# Mutating a minibinder against a bacterial Rieske domain-containing protein

Target sequence: MSEVEYHPVAKVGDLGEEDVMAVFVGEEEIALYNIEGQYFATHGICTHEDIGLADGFVEGDLIECPLHSACFEIKTGKAVTPPAEIDLKTYPVKVEGDTIYVGVEQSI

Starting binder sequence: QDEDEEEEEEFYFEMKNFFKELRKARREAARKGIPFYEVFWKQGGEFRKPFESDPKKSRRRYKRFRRKYRARIKRAYRAYLRKKRRRRQ

Modelled complex:
């Protein structure tokens, strides 16, 4: 049984709409997105190559890898266009006050 | 024509290296609890300018940088793929 532990990663003012930033929880590299005032999180590394998604482009509900144009659905992590074939892991996000938290599973 | 594709392939690898180093720098900055720009090691040139000082200004500059080079990077990737296909012939 996994437990999700929420960690503060950013303030609301750190990330504008239709944008992405890199955040970290321990060794977990995470991409944090702001889509129309709602926050979402995926694994921060493109599954096609070892390139950070924080350097990519947010287009509606999609994140485009900056180097190969591989696209993923932000809300689900699903790979949408070649060369992307493997889905991104997603993480739950909550906002309390002006602080954004990302939930990460704790291993035993 | 082959020279143009070679220049574009070179740009593709230059951008690939840039993104890899940028990612490493962000991770190191997070580990050290210091501003990203203090660990970003890229020597000189225009690629470092967006990240110099004020985090908000850096973010705006980098968004503009990404938009400016988006089409060029796509062209470079296509050139790389075409050259890869020709090597099989």
């Amino acid at each position: 049984m996994s437990e999700v532990e929420y960690h503060p990663v950013a303030k609301v003012g750190d990330l504008g709409e239709e944008d992405v930033m890199a955040v970290f929880v321990g060794e977990e590299e995470i991409a944090l997105y702001n889509i129309e005032g709602q926050y979402f999180a995926t694994h921060g590394i493109c599954t096609h190559e070892d390139i950070g998604l924080a350097d990519g482009f947010v287009e509606g509900d999609l994140i485009e890898c900056p180097l190969h144009s591989a696209c993923f659905e932000i809300k689900t992590g699903k790979a949408v266009t070649p060369p992307a074939e493997i889905d991104l892991k997603t993480y739950p996000v909550k906002v309390e006050g002006d602080t954004i938290y990302v939930g990460v599973e704790q291993s035993i | 024509q082959d020279e143009d594709e070679e220049e574009e392939e070179e740009f593709y690898f230059e951008m690939k290296n840039f993104f890899k180093e940028l990612r490493k720098a962000r991770r190191e900055a997070a580990r050290k609890g210091i501003p990203f720009y203090e660990v970003f090691w890229k020597q000189g040139g225009e690629f470092r300018k967006p990240f110099e000082s004020d985090p908000k200004k850096s973010r705006r500059r980098y968004k503009r940088f990404r938009r400016k080079y988006r089409a060029r990077i796509k062209r470079a990737y296509r050139a790389y793929l075409r050259k890869k296909r020709r090597r099989r012939q």

The site on this Rieske domain-containing protein mixed acidic residues, including D19, E29, E49, D55, E59 and E64, with hydrophobic ones such as F24, I51, F57, P66 and L67. The 89-residue binder lay across it with helices 1 and 3.

All structures and outcomes here were computed, not measured in an assay. Each design was built from, and compared with, the best design so far, called the parent.

## R27->I and Y77->M

Binder R27, in helix 1, rested on target F24 and formed a salt bridge with target E29. Binder Y77, in helix 3, lay against target H68. With both mutations, predicted affinity was neither gained nor lost, and the parent stayed.

I27 touched target F24 and E29, and M77 still met target H68. Neither that salt bridge nor the aromatic ring seemed essential, although a new bridge from binder K20 to target E49 may have compensated.

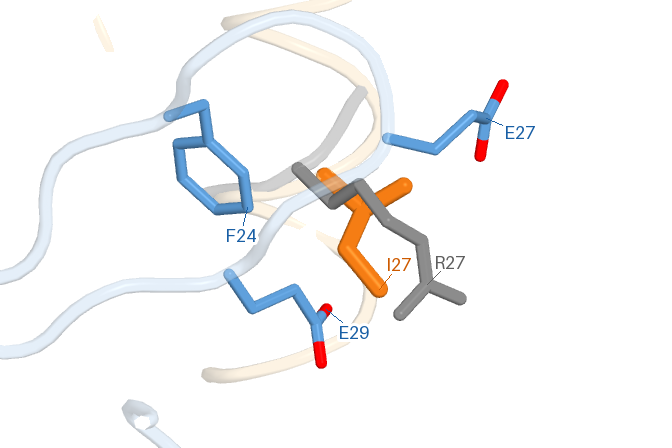
R27->I, with the old side chain in gray, the new one in orange, and target F24, E27 and E29 in blue. Throughout, dashed lines are the polar contacts of just the one model drawn; the description keeps to bonds found in a majority of the models.

## R59->E and R66->H

In helix 3, R59 grazed the target around D14 and D19. Binder R66 paired with target D19, touched D55 and F57, and hydrogen-bonded to the G56 backbone. In a word, the prediction was worse.

E59 made no stable contact, while H66 kept target D55 and F57 but lost D19. Removing two positive charges and adding a negative one probably suited this acidic patch poorly.

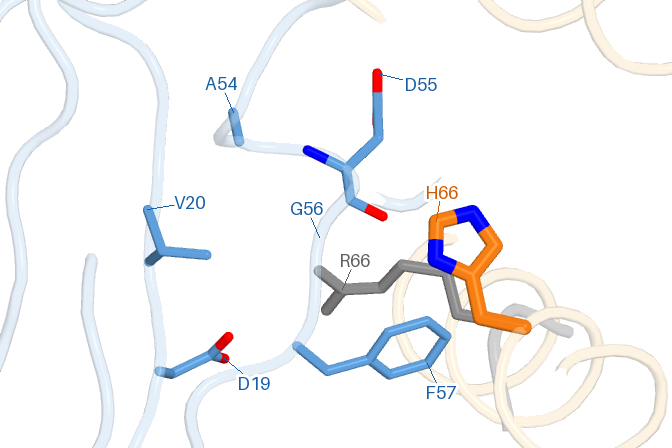
R66->H beside target D19, D55, G56 and F57.

## A30->H and P50->L

A30, in helix 1, touched target F24, whereas binder P50 sat in a loop without lasting target contact. Modelled affinity improved, and this design became the parent.

H30 kept target F24 and added a hydrogen bond to the target's G26 backbone, which alanine's methyl group cannot make. That bond plausibly helped, though L50, still off the interface, could have acted indirectly.

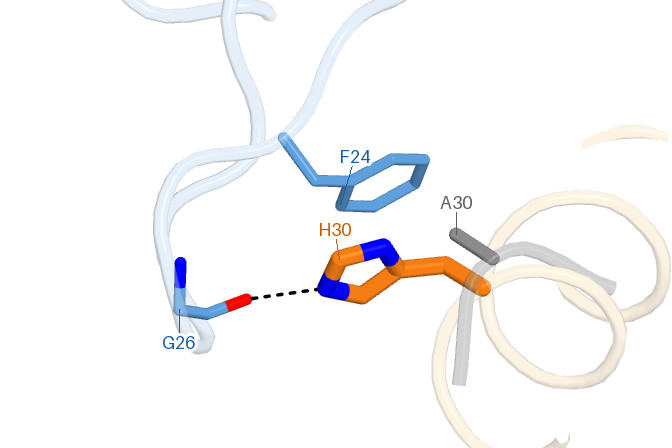
A30->H beside target F24 and G26.

## R23->K and R26->K

In helix 1, R23 paired with target E29 and touched I45, while binder R26 paired with target D55 and touched F24. The predicted call was reduced binding.

K26 kept both partners, but K23 switched its salt bridge to target D50. Charge alone was apparently insufficient; arginine's longer reach and broader hydrogen-bonding group may have mattered at either position.

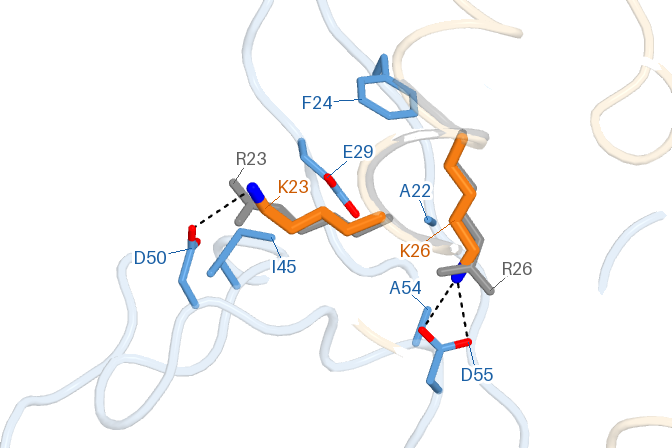
R23->K and R26->K among target F24, E29, I45, D50 and D55.

## Y12->F and L22->F

Y12, in helix 1, lay on target L67 and H68 and hydrogen-bonded to the latter. Binder L22, in the same helix, only brushed target D55. Computed affinity decreased relative to the parent.

F12 kept the packing but had no hydroxyl for the hydrogen bond, and F22 pressed a nonpolar ring against the target's charged D55. Either could explain the decline.

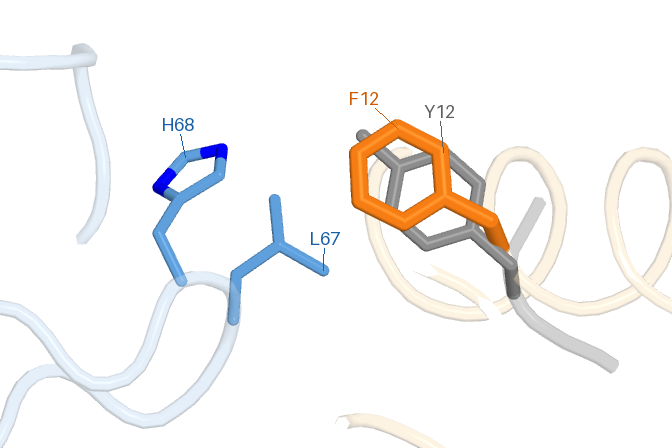
Y12->F beside target L67 and H68.

## R70->T and Y77->F

In helix 3, R70 rested on target F57 and bridged to E59 and E64, while binder Y77 met target H68. As a result of these mutations, much predicted affinity was lost.

T70 reached only target F57, whereas F77 retained target H68. Since position 77 had tolerated methionine, the missing salt bridges were the likelier cause.

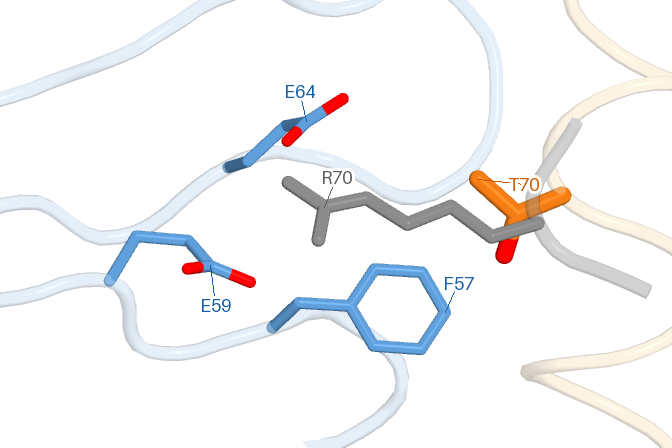
R70->T beside target F57, E59 and E64.

## L22->K and I73->F

L22 skimmed target D55, and binder I73, in helix 3, sat against target L67. The one-word prediction for this pair was worse.

K22 gained a salt bridge with target D55, while F73 left target L67 for F57. The larger ring may have fitted poorly, or the new bridge may not have repaid the cost of stripping water from lysine.

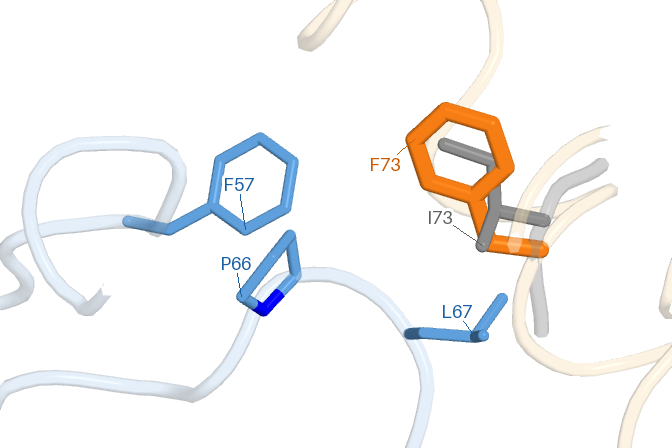
I73->F beside target F57, P66 and L67.

## Y12->L and R26->I

Binder Y12 held target L67 and H68, and binder R26 spanned target F24 and D55. Expected affinity diminished sharply versus the parent.

L12 kept only target L67, and I26 only target F24. Both preserved a hydrophobic contact and gave up a polar partner, suggesting that nonpolar packing alone was not enough.

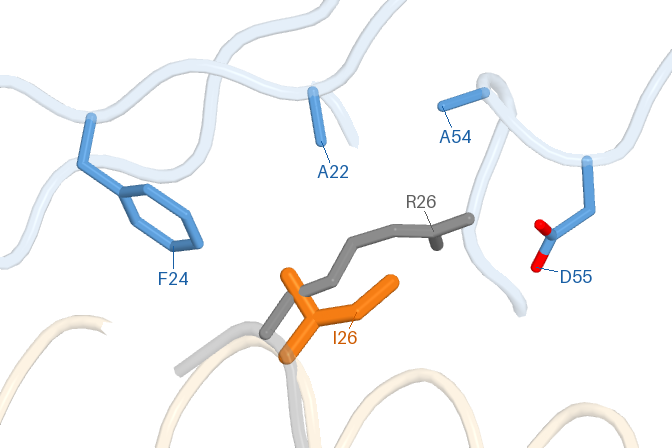
R26->I beside target F24 and D55.

## R23->E and R67->M

R23 contacted target E29 and I45, while binder R67, in helix 3, scarcely reached target F57. The prediction called for greatly reduced binding.

E23 put a negative charge beside target E29, and M67 made no lasting contact. The binder shifted, losing its bridges from K16 to target E49 and from R31 to target E27. Charge repulsion was the likely trigger.

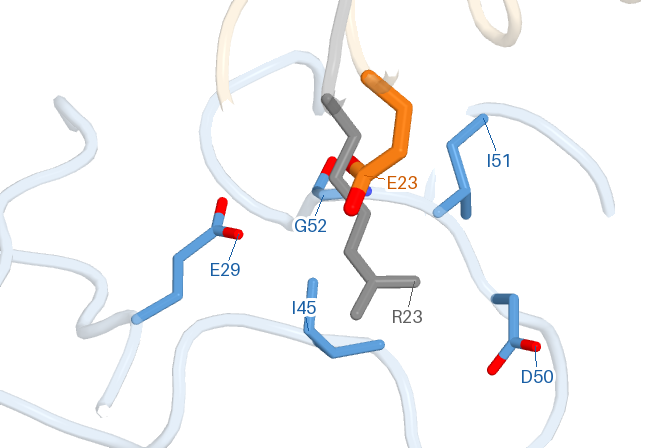
R23->E beside target E29, I45 and D50.

## H30->S and Y62->H

H30 touched target F24 and bonded to the G26 backbone. Binder Y62, in helix 3, leaned on target D55 and hydrogen-bonded to it. Modelled affinity fell far below the parent's.

S30 kept target F24 but lost the backbone bond, and H62 hardly reached target D55. Both replacements were probably too short.

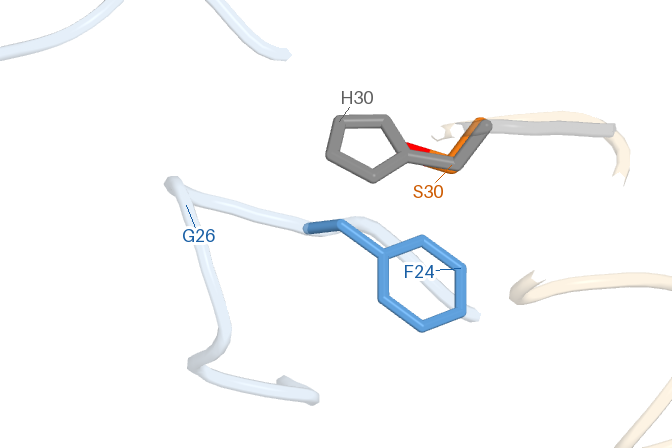
H30->S beside target F24 and G26.

## R26->Y and R27->F

Both binder arginines lay on target F24, with R26 bridging to target D55 and R27 to target E29. The mutations cost predicted affinity.

Y26 touched target A22, F24 and D55, hydrogen-bonding to the last, and F27 touched target F24 and E27. Aromatic packing apparently could not replace two positive charges amid these acids.

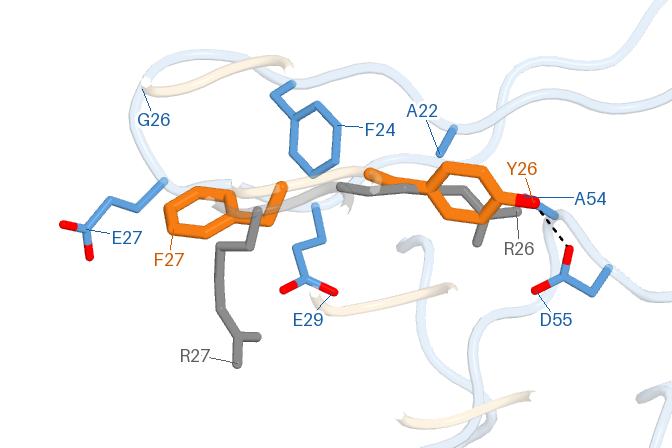
R26->Y and R27->F among target A22, F24, E27, E29 and D55.

## S53->P and R66->M

Binder S53 lay in a loop with no stable target contact, while R66 engaged target D19, D55, G56 and F57. In a word, the prediction was better, and this design became the parent, retaining H30 and L50.

M66 touched only target F57, and P53 stayed off the interface. Nearby, binder R59 bonded to the target's A54 backbone, binder L22 settled on target D55, and binder Y62 moved its hydrogen bond to that residue's backbone. This resettling, or a loop stiffened by proline, may have outweighed the lost contacts.

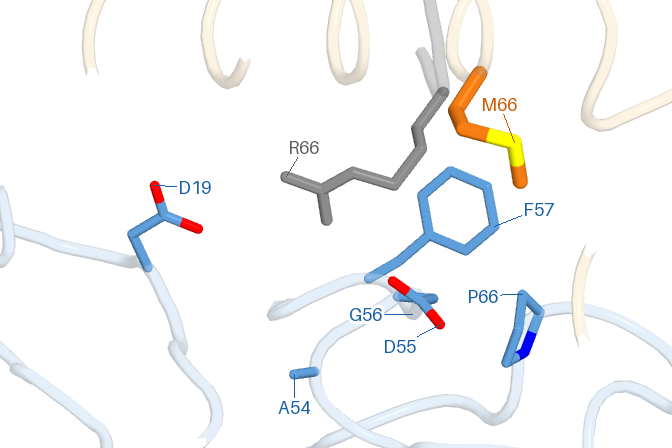
R66->M beside target D19, D55, G56 and F57.

## F19->N and R27->N

F19, in helix 1, nestled among target I51, D55, P66 and L67. Binder R27 lay on target F24 and now bridged to both E27 and E29. Computed affinity was greatly diminished.

N19 only grazed the target, and N27 kept just target F24. With isoleucine tolerated earlier at 27, removing the ring from a largely hydrophobic pocket was probably the greater harm.

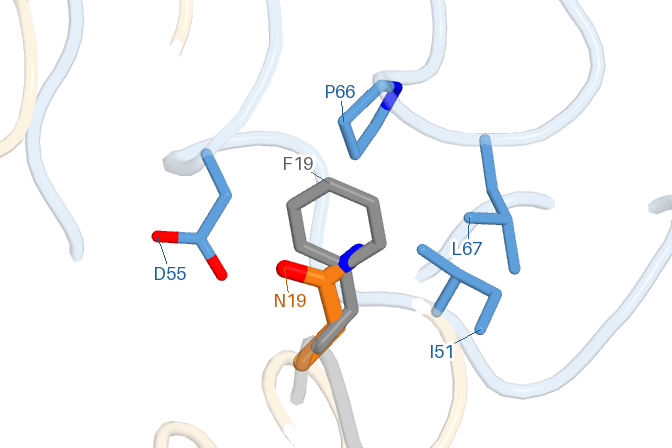
F19->N among target I51, D55, P66 and L67.

## L22->S and Y62->K

Binder L22 and Y62 both rested on target D55, with Y62 also bonding to its backbone. The predicted call was much weaker binding.

S22 hydrogen-bonded to target D55 and K62 formed a salt bridge with it, but binder R59 lost its bonds to the target's V20 and A54 backbones. Packing here seemed more valuable than extra polar partners.

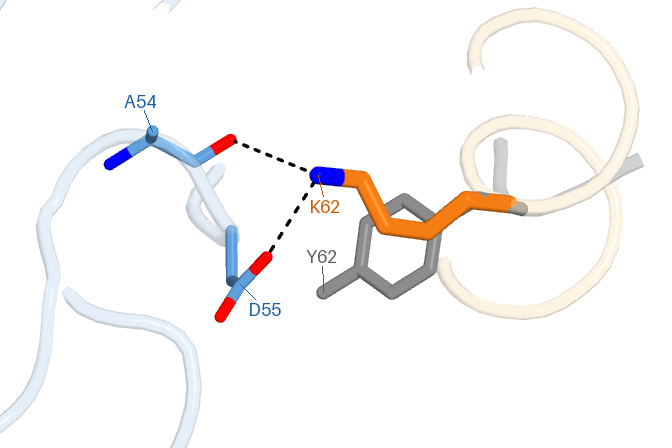
Y62->K beside target A54 and D55.

## Y12->F and I73->W

Binder Y12 and I73 shared target L67, and Y12 also bonded to target H68. Expected affinity decreased steeply relative to the parent.

F12 lost target H68 entirely, while W73 left target L67 and merely brushed P66. Tryptophan was perhaps too bulky, compounding the loss of the tyrosine hydroxyl.

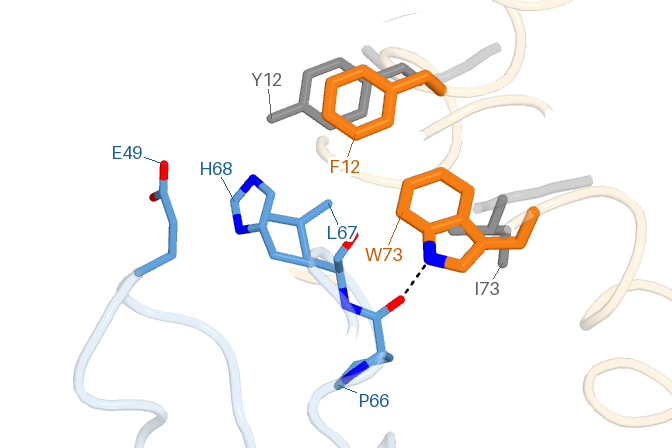
Y12->F and I73->W beside target P66, L67 and H68.

## H30->A and Y62->I

H30 contacted target F24 and G26, and binder Y62 covered target D55. With these mutations, predicted affinity was lost.

A30 kept target F24 without the G26 bond, I62 scarcely met target D55, and binder L22 slipped off that residue too. The result fitted a useful role for histidine at 30, although the missing ring at 62 could also account for it.

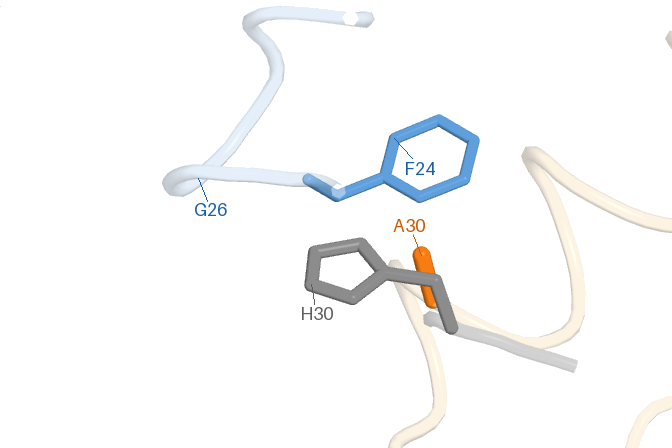
H30->A beside target F24 and G26.

## E5->D and Y62->F

Binder E5, early in helix 1, had no persistent target contact, while Y62 lay on target D55 and bonded to its backbone. Summed up in a word, the prediction was neutral, so the parent stayed.

D5 remained off the interface, and F62 kept the packing without the hydrogen bond. The six-membered ring therefore seemed to matter more than its hydroxyl.

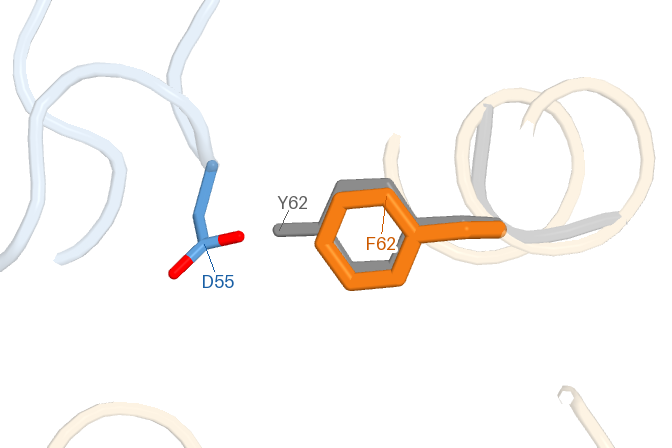
Y62->F beside target D55.

## Y62->R and R72->P

Y62 sat against target D55, whereas binder R72, also in helix 3, had no regular target partner. Modelled affinity diminished versus the parent.

Neither new residue held on to the target, and binder L22 lost target D55. Losing the ring probably hurt, but proline may also have disturbed the helix.

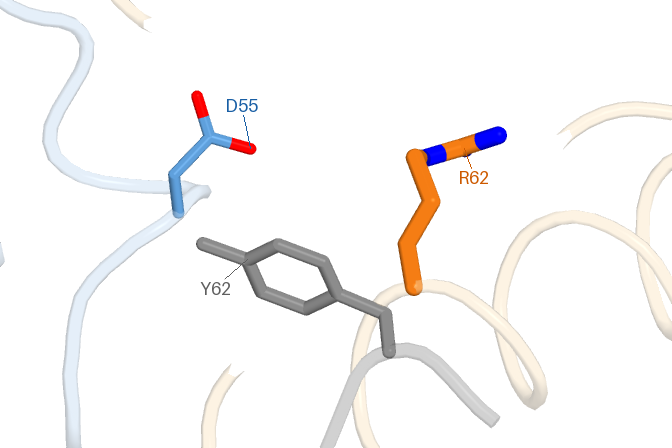
Y62->R with target D55.

## R27->Q and M66->W

R27 touched target F24 and bridged to E27 and E29, while binder M66 lay on target F57. The prediction pointed to reduced binding.

Q27 kept target F24 and hydrogen-bonded to E29, and W66 still met target F57. However, binder F19 lost target D55, and binder R23 lost its bridge to target E29. Tryptophan's bulk or the missing charge may have unsettled these neighbours.

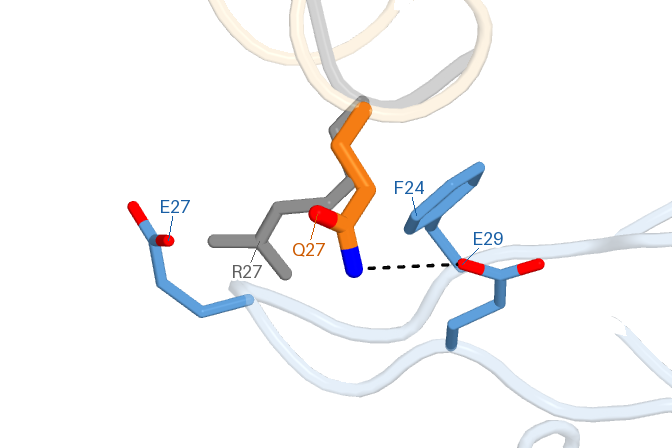
R27->Q beside target F24, E27 and E29.

## A30->H, P50->L, S53->P and R66->M together

The best design carried these four mutations. It was predicted to bind better than the starting design, and its interface was modelled with confidence.

Final binder sequence: QDEDEEEEEEFYFEMKNFFKELRKARREAHRKGIPFYEVFWKQGGEFRKLFEPDPKKSRRRYKRFMRKYRARIKRAYRAYLRKKRRRRQ

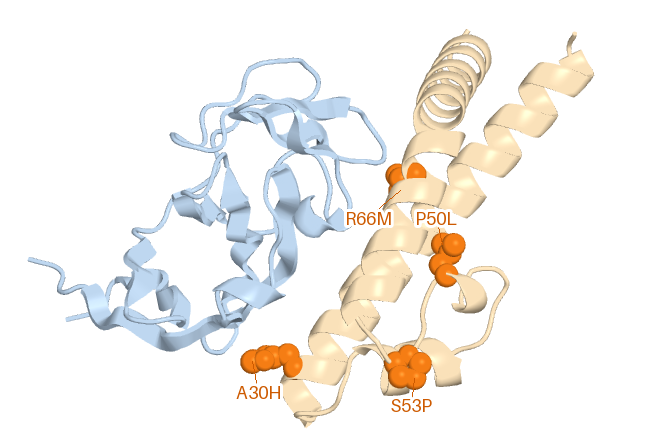
The whole final complex, with the target in pale blue, the binder in pale orange, and side chains that differ from the start as orange spheres.

## What this target wanted from a binder

Because mutations came in pairs, each position's preference remained an inference. The predictions favored hydrophobic packing surrounded by long, positively charged side chains. Binder F19 filled the pocket by target I51, P66 and L67, compact binder I73 met target L67, and binder Y12 offered a ring and hydroxyl to target H68. Arginines at binder positions 23, 26 and 70 paired with target E29, D55 and the E59/E64 pair, respectively.

The predictions also favored histidine at binder position 30 to reach target G26, and leucine at 22 with tyrosine or phenylalanine at 62 against target D55. Methionine at binder position 66, introduced with proline at 53, suited target F57. Binder positions 27 and 77 tolerated isoleucine and methionine.

The predictions disfavored designs that put acids near the target's acids, shortened the key arginines, removed the hydroxyl at binder position 12 or the six-membered rings at 19 and 62, or placed bulky aromatics at 66 or 73. Even on this acidic surface, designs that traded snug packing for a new salt bridge were predicted to bind less well.